A nanobody against an amidotransferase domain

A tryptophan, with its broad indole ring and hydrogen-bonding NH, is the landmark of this site on an Asn/Gln amidotransferase domain-containing protein from the fabids. It sits on a helix, in a surface that also includes loops and a short strand. The binder is a nanobody of 113 residues. All structures and binding effects described here come from computation, and none is measured.

Target sequence: MILLTEFSIHVAEFFDATIAKGADVKLATNWIMGDIAAYMKNEKVSINDIKLNPQELAELIASIKGGTISVKIGKEIVDPAHIEKMVDKVLSENPKQLEQYRAGKTKIQGFFAGQVMKLSKGKANPGLLNKILQQKLNATS

Starting nanobody: QVQLQESGGGLVQPGGSLRLSCAASGTTIRYSLMGWYRQAPGKERELVASIFLRAGTGYAESVEGRFTISRDNVKNTLYLQMNSLKPEDTAMYYCRDFLKGSWGQGTQVTVSS

Predicted starting complex, target first:
Amino acid sequence: MILLTEFSIHVAEFFDATIAKGADVKLATNWIMGDIAAYMKNEKVSINDIKLNPQELAELIASIKGGTISVKIGKEIVDPAHIEKMVDKVLSENPKQLEQYRAGKTKIQGFFAGQVMKLSKGKANPGLLNKILQQKLNATS
Amino acid sequence: QVQLQESGGGLVQPGGSLRLSCAASGTTIRYSLMGWYRQAPGKERELVASIFLRAGTGYAESVEGRFTISRDNVKNTLYLQMNSLKPEDTAMYYCRDFLKGSWGQGTQVTVSS
């Protein structure tokens, strides 16, 4: 727990510095917690190794804030029906974990959320995903 | 070592189209923040378009609706499709990998009758 918190502190400091430079909170969150986090994992580097600093990220976000996110590539999945299908697939493929959840082990929701994120290649909206998961997991008991 | 090589520039009439390419080596552009900048004579280099996997694409207001940034992750190549070109689009165009801090050498685009 403490080690994970220490990694979060460095990323949180980067995020806070980006916001302090005027970046939109939603866009900064999507860039840092989504794409930059995936880059760090794929390249096995830390936030301190990235050549983009908080000032530059804030300027990038400001330069394109008035533009629209293209529907063509990289779009976050926010369609509830699409997320629901992925949740249904993950629940059907993990019956042991579903049994554990229904036996009272509610931390298993995190396992399901992780599996849906893996299935969606990181594109599923996390808040909507967790909402749909809770609805699905609690509706049948 | 990251290397970025732009191509596809040239001379084109107003209203014409060009597609710029940026071939990358020493990096995998799929997860990186990639972008196109341009620099007209006597002006500062300005961001034109950017692309991230999950965050999507962004465009400068002056090119919105006319330019499209894209990438081919198999060829490890970034593209800029430029349509309805105007004389004010005349500039040297540069490819950048923001997370690695790399720049290409540039390709000249000239829009003139």
């Amino acid at each position: 727990m403490i080690l994970l918190t220490e990694f979060s502190i460095h990323v949180a400091e980067f995020f806070d510095a980006t916001i302090a430079k005027g970046a939109d909170v939603k866009l900064a969150t999507n860039w840092i917690m989504g794409d930059i986090a995936a880059y760090m994992k794929n390249e096995k580097v830390s936030i301190n190794d990235i050549k983009l600093n908080p000032q530059e990220l804030a300027e990038l976000i400001a330069s394109i804030k008035g533009g629209t996110i293209s529907v063509k590539i990289g779009k976050e999945i926010v369609d509830p029906a699409h997320i629901e299908k992925m949740v249904d697939k993950v629940l059907s493929e993990n019956p042991k974990q579903l049994e554990q959840y229904r036996a009272g082990k509610t931390k298993i929701q995190g396992f399901f959320a992780g599996q849906v994120m893996k299935l969606s290649k990181g594109k599923a909206n996390p808040g909507l995903l967790n909402k749909i998961l809770q609805q699905k997991l609690n509706a049948t008991s | 070592q990251v290397q970025l090589q732009e191509s596809g520039g040239g001379l084109v009439q107003p209203g014409g189209s060009l597609r710029l390419s940026c071939a990358a080596s020493g990096t995998t552009i799929r997860y990186s923040l990639m972008g196109w900048y341009r620099q007209a004579p006597g002006k500062e280099r300005e961001l034109v378009a950017s692309i991230f996997l999950r965050a999507g694409t962004g465009y400068a207001e002056s090119v919105e609706g006319r330019f499209t940034i894209s990438r081919d992750n198999v060829k490890n190549t970034l593209y800029l499709q430029m349509n309805s070109l105007k004389p004010e689009d005349t500039a040297m165009y540069y490819c950048r990998d923001f997370l690695k801090g790399s720049w290409g050498q540039g390709t000249q685009v000239t829009v003139s009758s």

Numbering is sequential along each chain and follows no antibody scheme. The tryptophan is the target's W31, and D35, I36, Y39, N42 and E43 lie further along the helical surface. At the start, the nanobody's CDR2 rests on the target's W31 and D35, CDR1 reaches W31, Y39 and N42, and CDR3 covers Y39, L52 and L60 while forming salt bridges to E43 and E56. All edits are to the nanobody, and each mutant is made from and compared with the working design, the best so far.

The mutant with I51L and F52Y, both in CDR2, is predicted to bind worse. The binder's I51 has no steady target contact, while its F52 lies against the target's W31, D35 and I36. An added hydroxyl may fit poorly there, or leucine may disturb the loop's support, but the model places this mutant too uncertainly to tell. The starting sequence remains the working design.

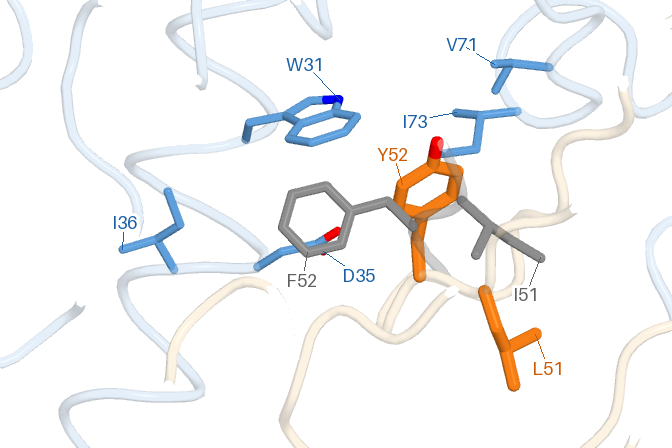
F52Y and I51L near target W31, D35, I36, V71 and I73, with old side chains gray, new ones orange and target residues blue. These views use one predicted model apiece and draw its polar contacts as dashes; a bond that most other predictions lack is treated as absent in the text.

The pairing of L33F in CDR1 and L99Y in CDR3 is predicted to enhance affinity. F33 keeps the leucine's contact with the target's W31 and extends to L52 and L60. Y99 retains the contacts with target Y39 and L52 and the backbone hydrogen bond to K51, adds packing on I36 and I50, and hydrogen-bonds to W31 and D35. Tyrosine seems suited to a hydrophobic pocket with polar partners at one end. The gains apparently outweigh some lost contacts at binder F52 and A55, and both edits enter the working design.

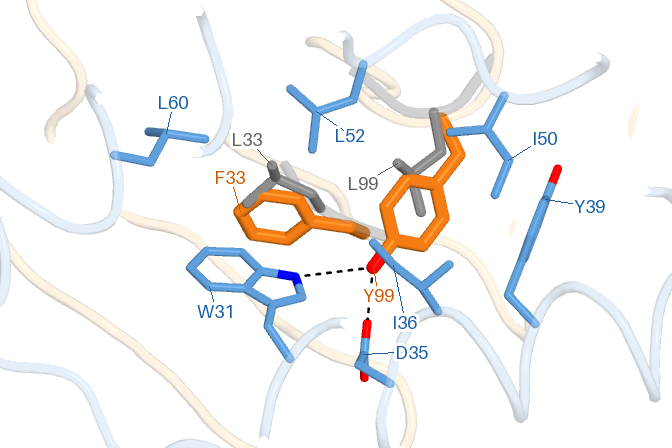
L99Y and L33F with target W31, D35, I36, Y39, I50, L52 and L60.

With Y31L in CDR1 and R54Y in CDR2, the complex is expected to be looser. The binder's Y31 lies against target Y39 and N42, whereas leucine reaches only N42, and binder K100 also loses its hydrogen bond to Y39. Position 54 merely grazes the target with either side chain. Thinner coverage of Y39 is a plausible cause, and neither edit is kept.

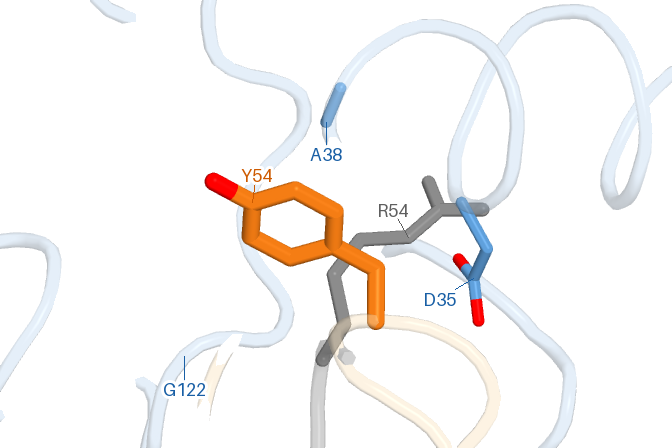
R54Y near target D35, A38 and G122, with the old binder laid onto the new pose.

The F33W and K100Y mutant shows much weaker predicted binding and is set aside. It has no dependable modelled position. Tryptophan may be too bulky where F33 meets target W31, L52 and L60, and in CDR3 tyrosine replaces a charged lysine that hydrogen-bonds to target Y39. Either change could be responsible.

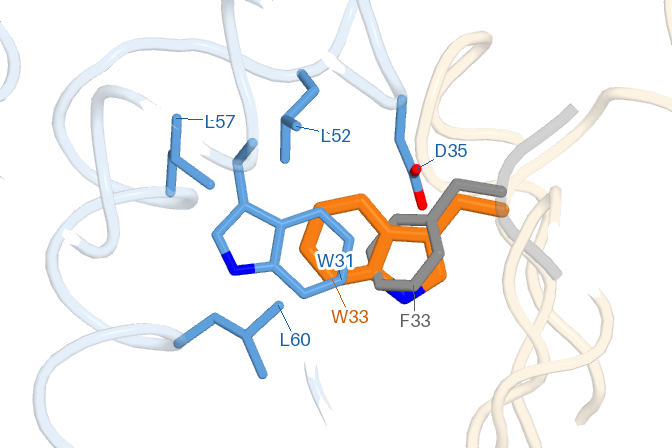
F33W among target W31, D35, L52, L57 and L60.

The mutant carrying G56Q in CDR2 and Y99V is expected to bind far worse, and it too is dropped. The binder's G56 only brushes target K72, while Y99 is deeply engaged. No reliable structure emerges, but a short, branched valine could hardly fill the tyrosine's space and cannot replace its side-chain hydrogen bonds.

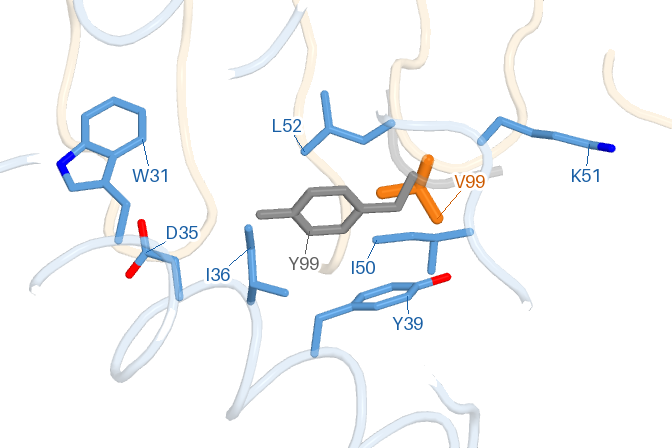
Y99V with target W31, D35, I36, Y39, I50, K51 and L52.

G58A in CDR2, together with Y99L, is predicted to reduce affinity sharply, leaving the working design unchanged. Leucine gives up the tyrosine's bonds to target W31 and D35. Yet the starting design docks with leucine here and this mutant cannot be placed with confidence, so the context may matter too. The added methyl at 58 could crowd the target's strand at I69 to V71, which glycine just skims.

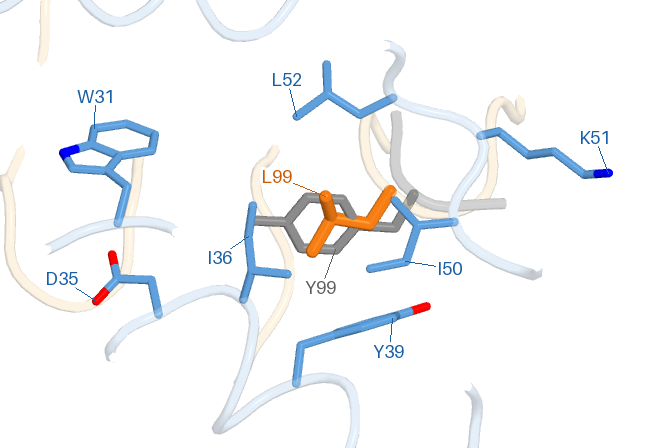
Y99L beside target W31, D35, I36, Y39, I50, K51 and L52.

The complex formed with G56D and K100R is predicted to be tighter. Where glycine offered almost nothing, binder D56 packs against target I73 and hydrogen-bonds to the backbone of G74. R100 exchanges the lysine's hydrogen bond to target Y39 for packing on that ring and a salt bridge to E43, a combination that suits the flat, charged guanidinium group. Binder Y59 also settles against target K72, while F33 loses touch with L52 and L60. Both edits are carried forward.

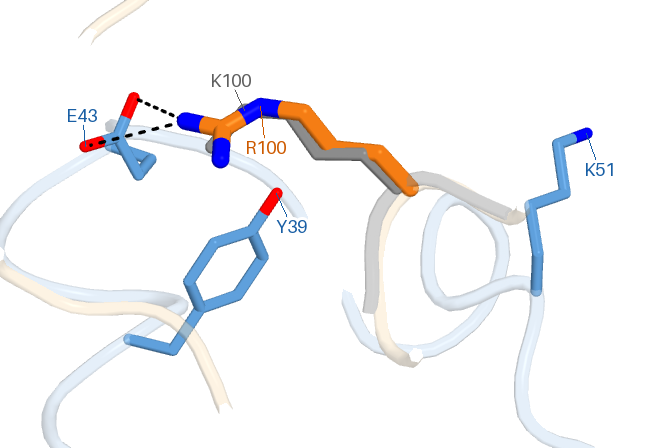
K100R with target Y39, E43 and K51, the old binder overlaid on the new pose.

The mutant with Y31I and, in CDR3, R96T shows greatly reduced binding in the model and is not kept. Isoleucine removes the ring that rests on target Y39 and N42, and threonine cannot reproduce the salt bridge from R96 to target E56. Both losses could matter, though the docking is too uncertain to confirm either.

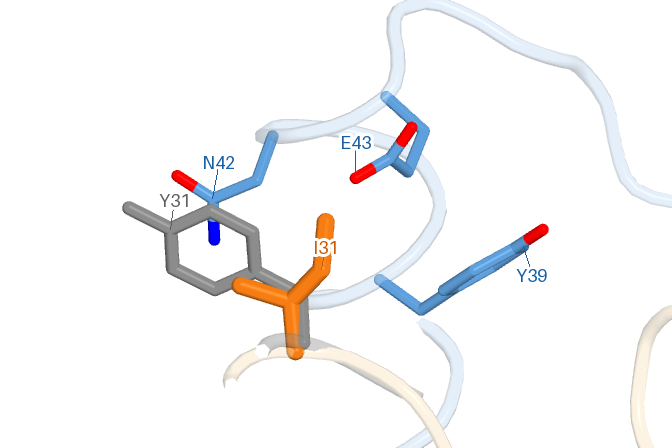
Y31I near target Y39, N42 and E43, with the mutant laid onto the earlier design's pose.

The D56G and R100H mutant is computed to bind far worse. Glycine gives up the hold on target I73 and G74. Histidine still packs on target Y39 and hydrogen-bonds to it, but this shorter, mostly neutral residue makes no salt bridge to E43. The nanobody shifts, and its T57 loses a backbone bond to target K72. The working design keeps D56 and R100.

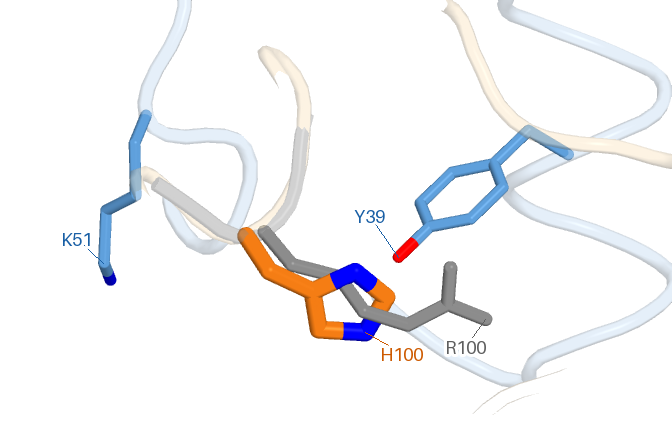
R100H beside target Y39 and K51, with the old binder superimposed on the new pose.

T28F in CDR1 with F98M in CDR3 is predicted to cost a great deal of affinity, and both are discarded. Binder T28 sits at the margin, just reaching target E43. F98 packs on target L60 and makes a backbone hydrogen bond to L52. Flexible methionine may support that arrangement less well than a ring, but there is no trustworthy structure to check.

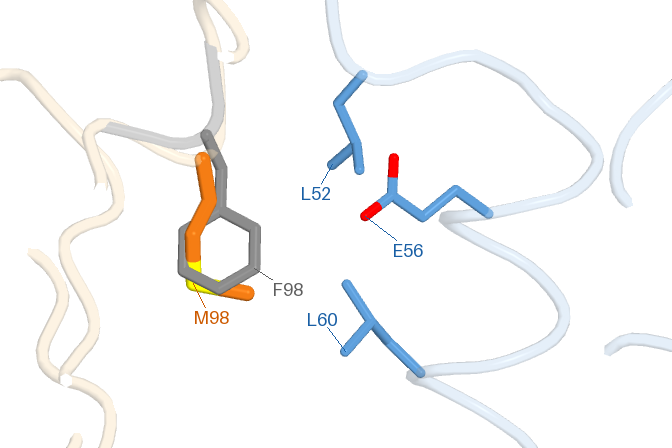
F98M near target L52, E56 and L60, with the mutant placed on the earlier design's pose.

With L53I and D56N, both in CDR2, the complex is expected to be about as tight as before. I53 keeps the backbone hydrogen bond to target D35 and adds packing on D35, A38 and Y39, with no evident net benefit. N56 reproduces the aspartate's contacts with target I73 and G74, which suggests that shape and a hydrogen-bond acceptor matter more here than charge. The working design stays as it is.

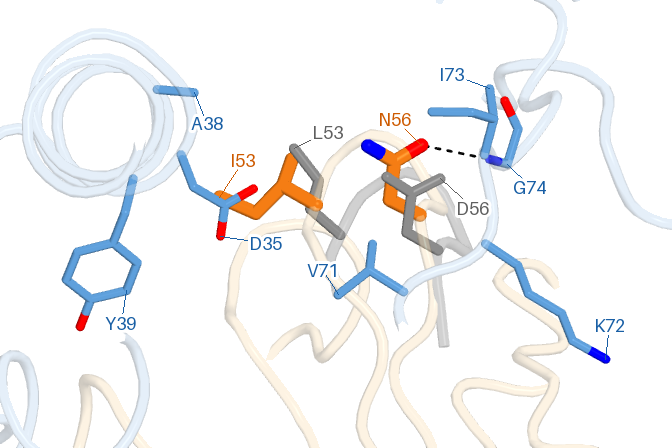
D56N and L53I with target D35, A38, Y39, V71, K72, I73 and G74.

The Y99F and R100K mutant shows far weaker predicted binding and is dropped. Phenylalanine preserves the packing on target I36, Y39, I50 and L52 and the backbone bond to K51, but lacks the hydroxyl for bonding to W31 and D35. Lysine makes only glancing contact with Y39 and E43, and the nanobody shifts. Since earlier designs accommodate lysine, the missing hydroxyl is a strong suspect, though the edits are not tested apart.

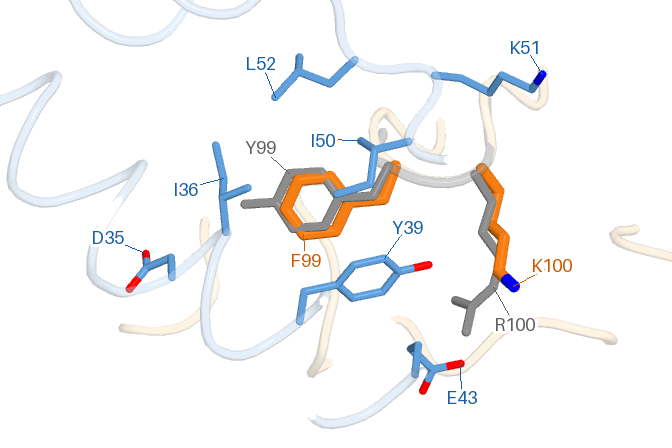
Y99F and R100K with target D35, I36, Y39, E43, I50, K51 and L52.

The mutant bearing D56L and Y59W, both in CDR2, is predicted to bind worse. Leucine touches target K72 instead of I73, and its side chain cannot hydrogen-bond to G74. W59 keeps the backbone bond to target S70 and moves its packing from K72 to S70. The lost polar contact is the likelier cost, and neither edit is retained.

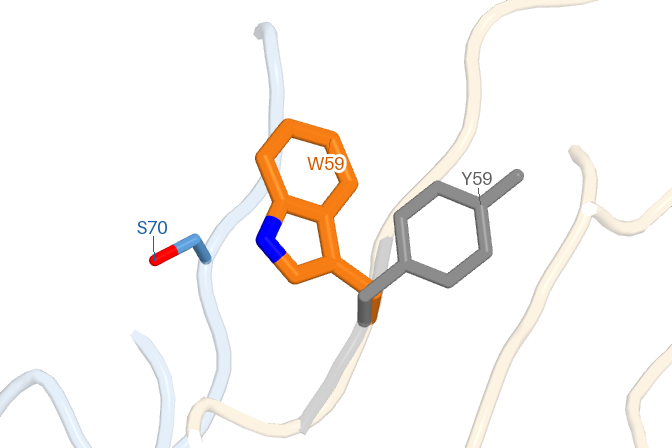
Y59W next to target S70, with the old binder laid onto the new pose.

L53R combined with Y99W is predicted to lower affinity greatly and is not adopted. The model finds no convincing placement. Arginine puts a long, charged side chain at a position whose backbone bonds to target D35, and tryptophan may overfill the tyrosine's pocket while failing to match its hydrogen bonds.

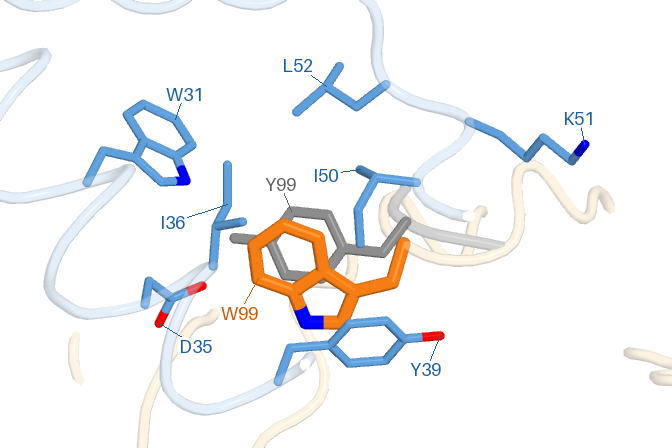
Y99W among target W31, D35, I36, Y39, I50, K51 and L52.

With S32N in CDR1 and T57S in CDR2, the modelled complex is much looser. N32 still packs on target Y39, but S57 loses the threonine's backbone bond to K72. The nanobody shifts, and neighbouring D56 lets go of target I73 and G74. Threonine's branched side chain favors an extended backbone, so it may hold this segment in shape for pairing with the target's strand. The edits are left behind.

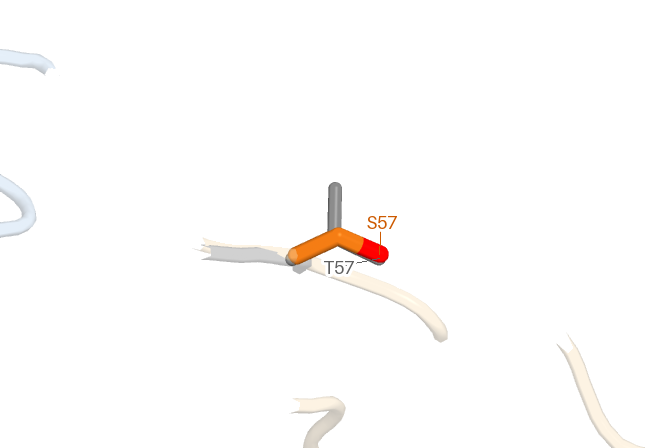
T57S, with the old binder overlaid on the new pose and no target residue close enough to draw.

The D56E and T57S mutant shows much poorer binding in the model, so the working design stands. Again the nanobody shifts, and neither edited residue keeps a steady contact, leaving their bonds to target K72 and G74 unmade. The repeated loss points toward T57S, although the extra length of glutamate may contribute.

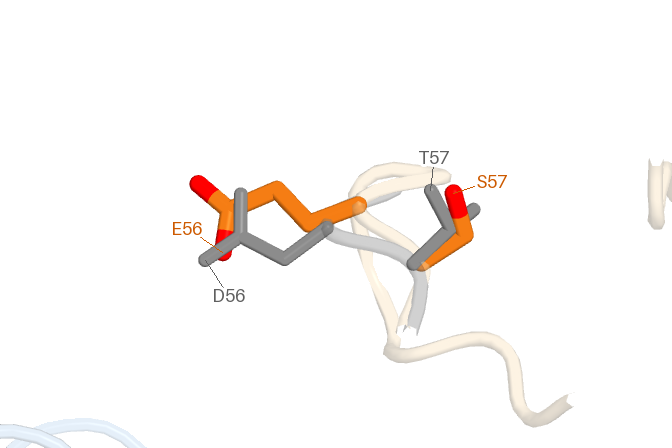
D56E and T57S, with the old binder laid onto the new pose and no target residue near enough to show.

The mutant with L53S and Y59T, both in CDR2, is predicted to bind better. S53 retains the backbone hydrogen bond to target D35 and adds one from its side chain, a small hydroxyl being a natural partner for a carboxylate. T59 gives up the tyrosine's packing on target K72 but keeps the backbone bond to S70, and it may favor the strand conformation. Both edits join the working design.

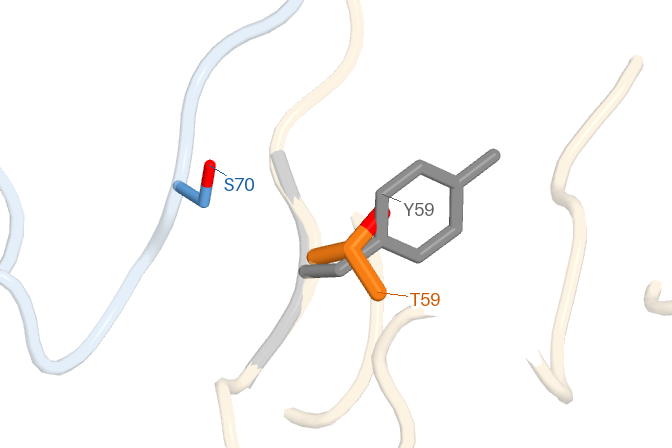
Y59T beside target S70, with the old binder superimposed on the new pose.

This is the best design overall. It carries L33F, L53S, G56D, Y59T, L99Y and K100R, has a confidently modelled interface, and is predicted to bind far better than the starting nanobody.

Final sequence: QVQLQESGGGLVQPGGSLRLSCAASGTTIRYSFMGWYRQAPGKERELVASIFSRADTGTAESVEGRFTISRDNVKNTLYLQMNSLKPEDTAMYYCRDFYRGSWGQGTQVTVSS

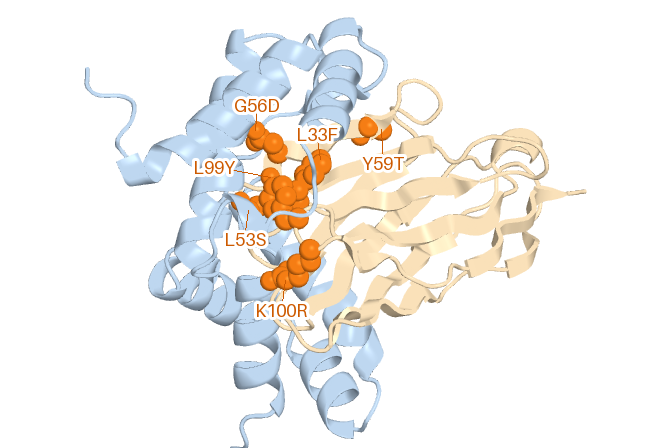
The whole final complex, with the target pale blue, the binder pale orange and side chains that differ from the start as orange spheres.

Because the edits come in pairs, preferences at single positions are inferences. The predictions favor tyrosine at binder position 99, its ring against target I36, Y39, I50 and L52 and its hydroxyl reaching W31 and D35. Around it they favor phenylalanines at binder 33 and 52 on target W31, a small hydrogen-bond donor at 53 for D35, tyrosine at 31 against Y39, and phenylalanine at 98 on L60. Arginines at binder 96 and 100 answer the target's E56 and E43.

Along the target's strand, the predictions favor backbone pairing, with binder T57, T59 and framework E61 bonded to target K72, S70 and T68. Binder position 56 appears to need a short acceptor, aspartate or asparagine, for the backbone of target G74. The changes to avoid are those that accompany predicted losses: replacing Y99, putting serine at 57 or tryptophan at 33, enlarging G58, lengthening the side chain at 56, and giving up the rings and arginines that surround the centre of the interface.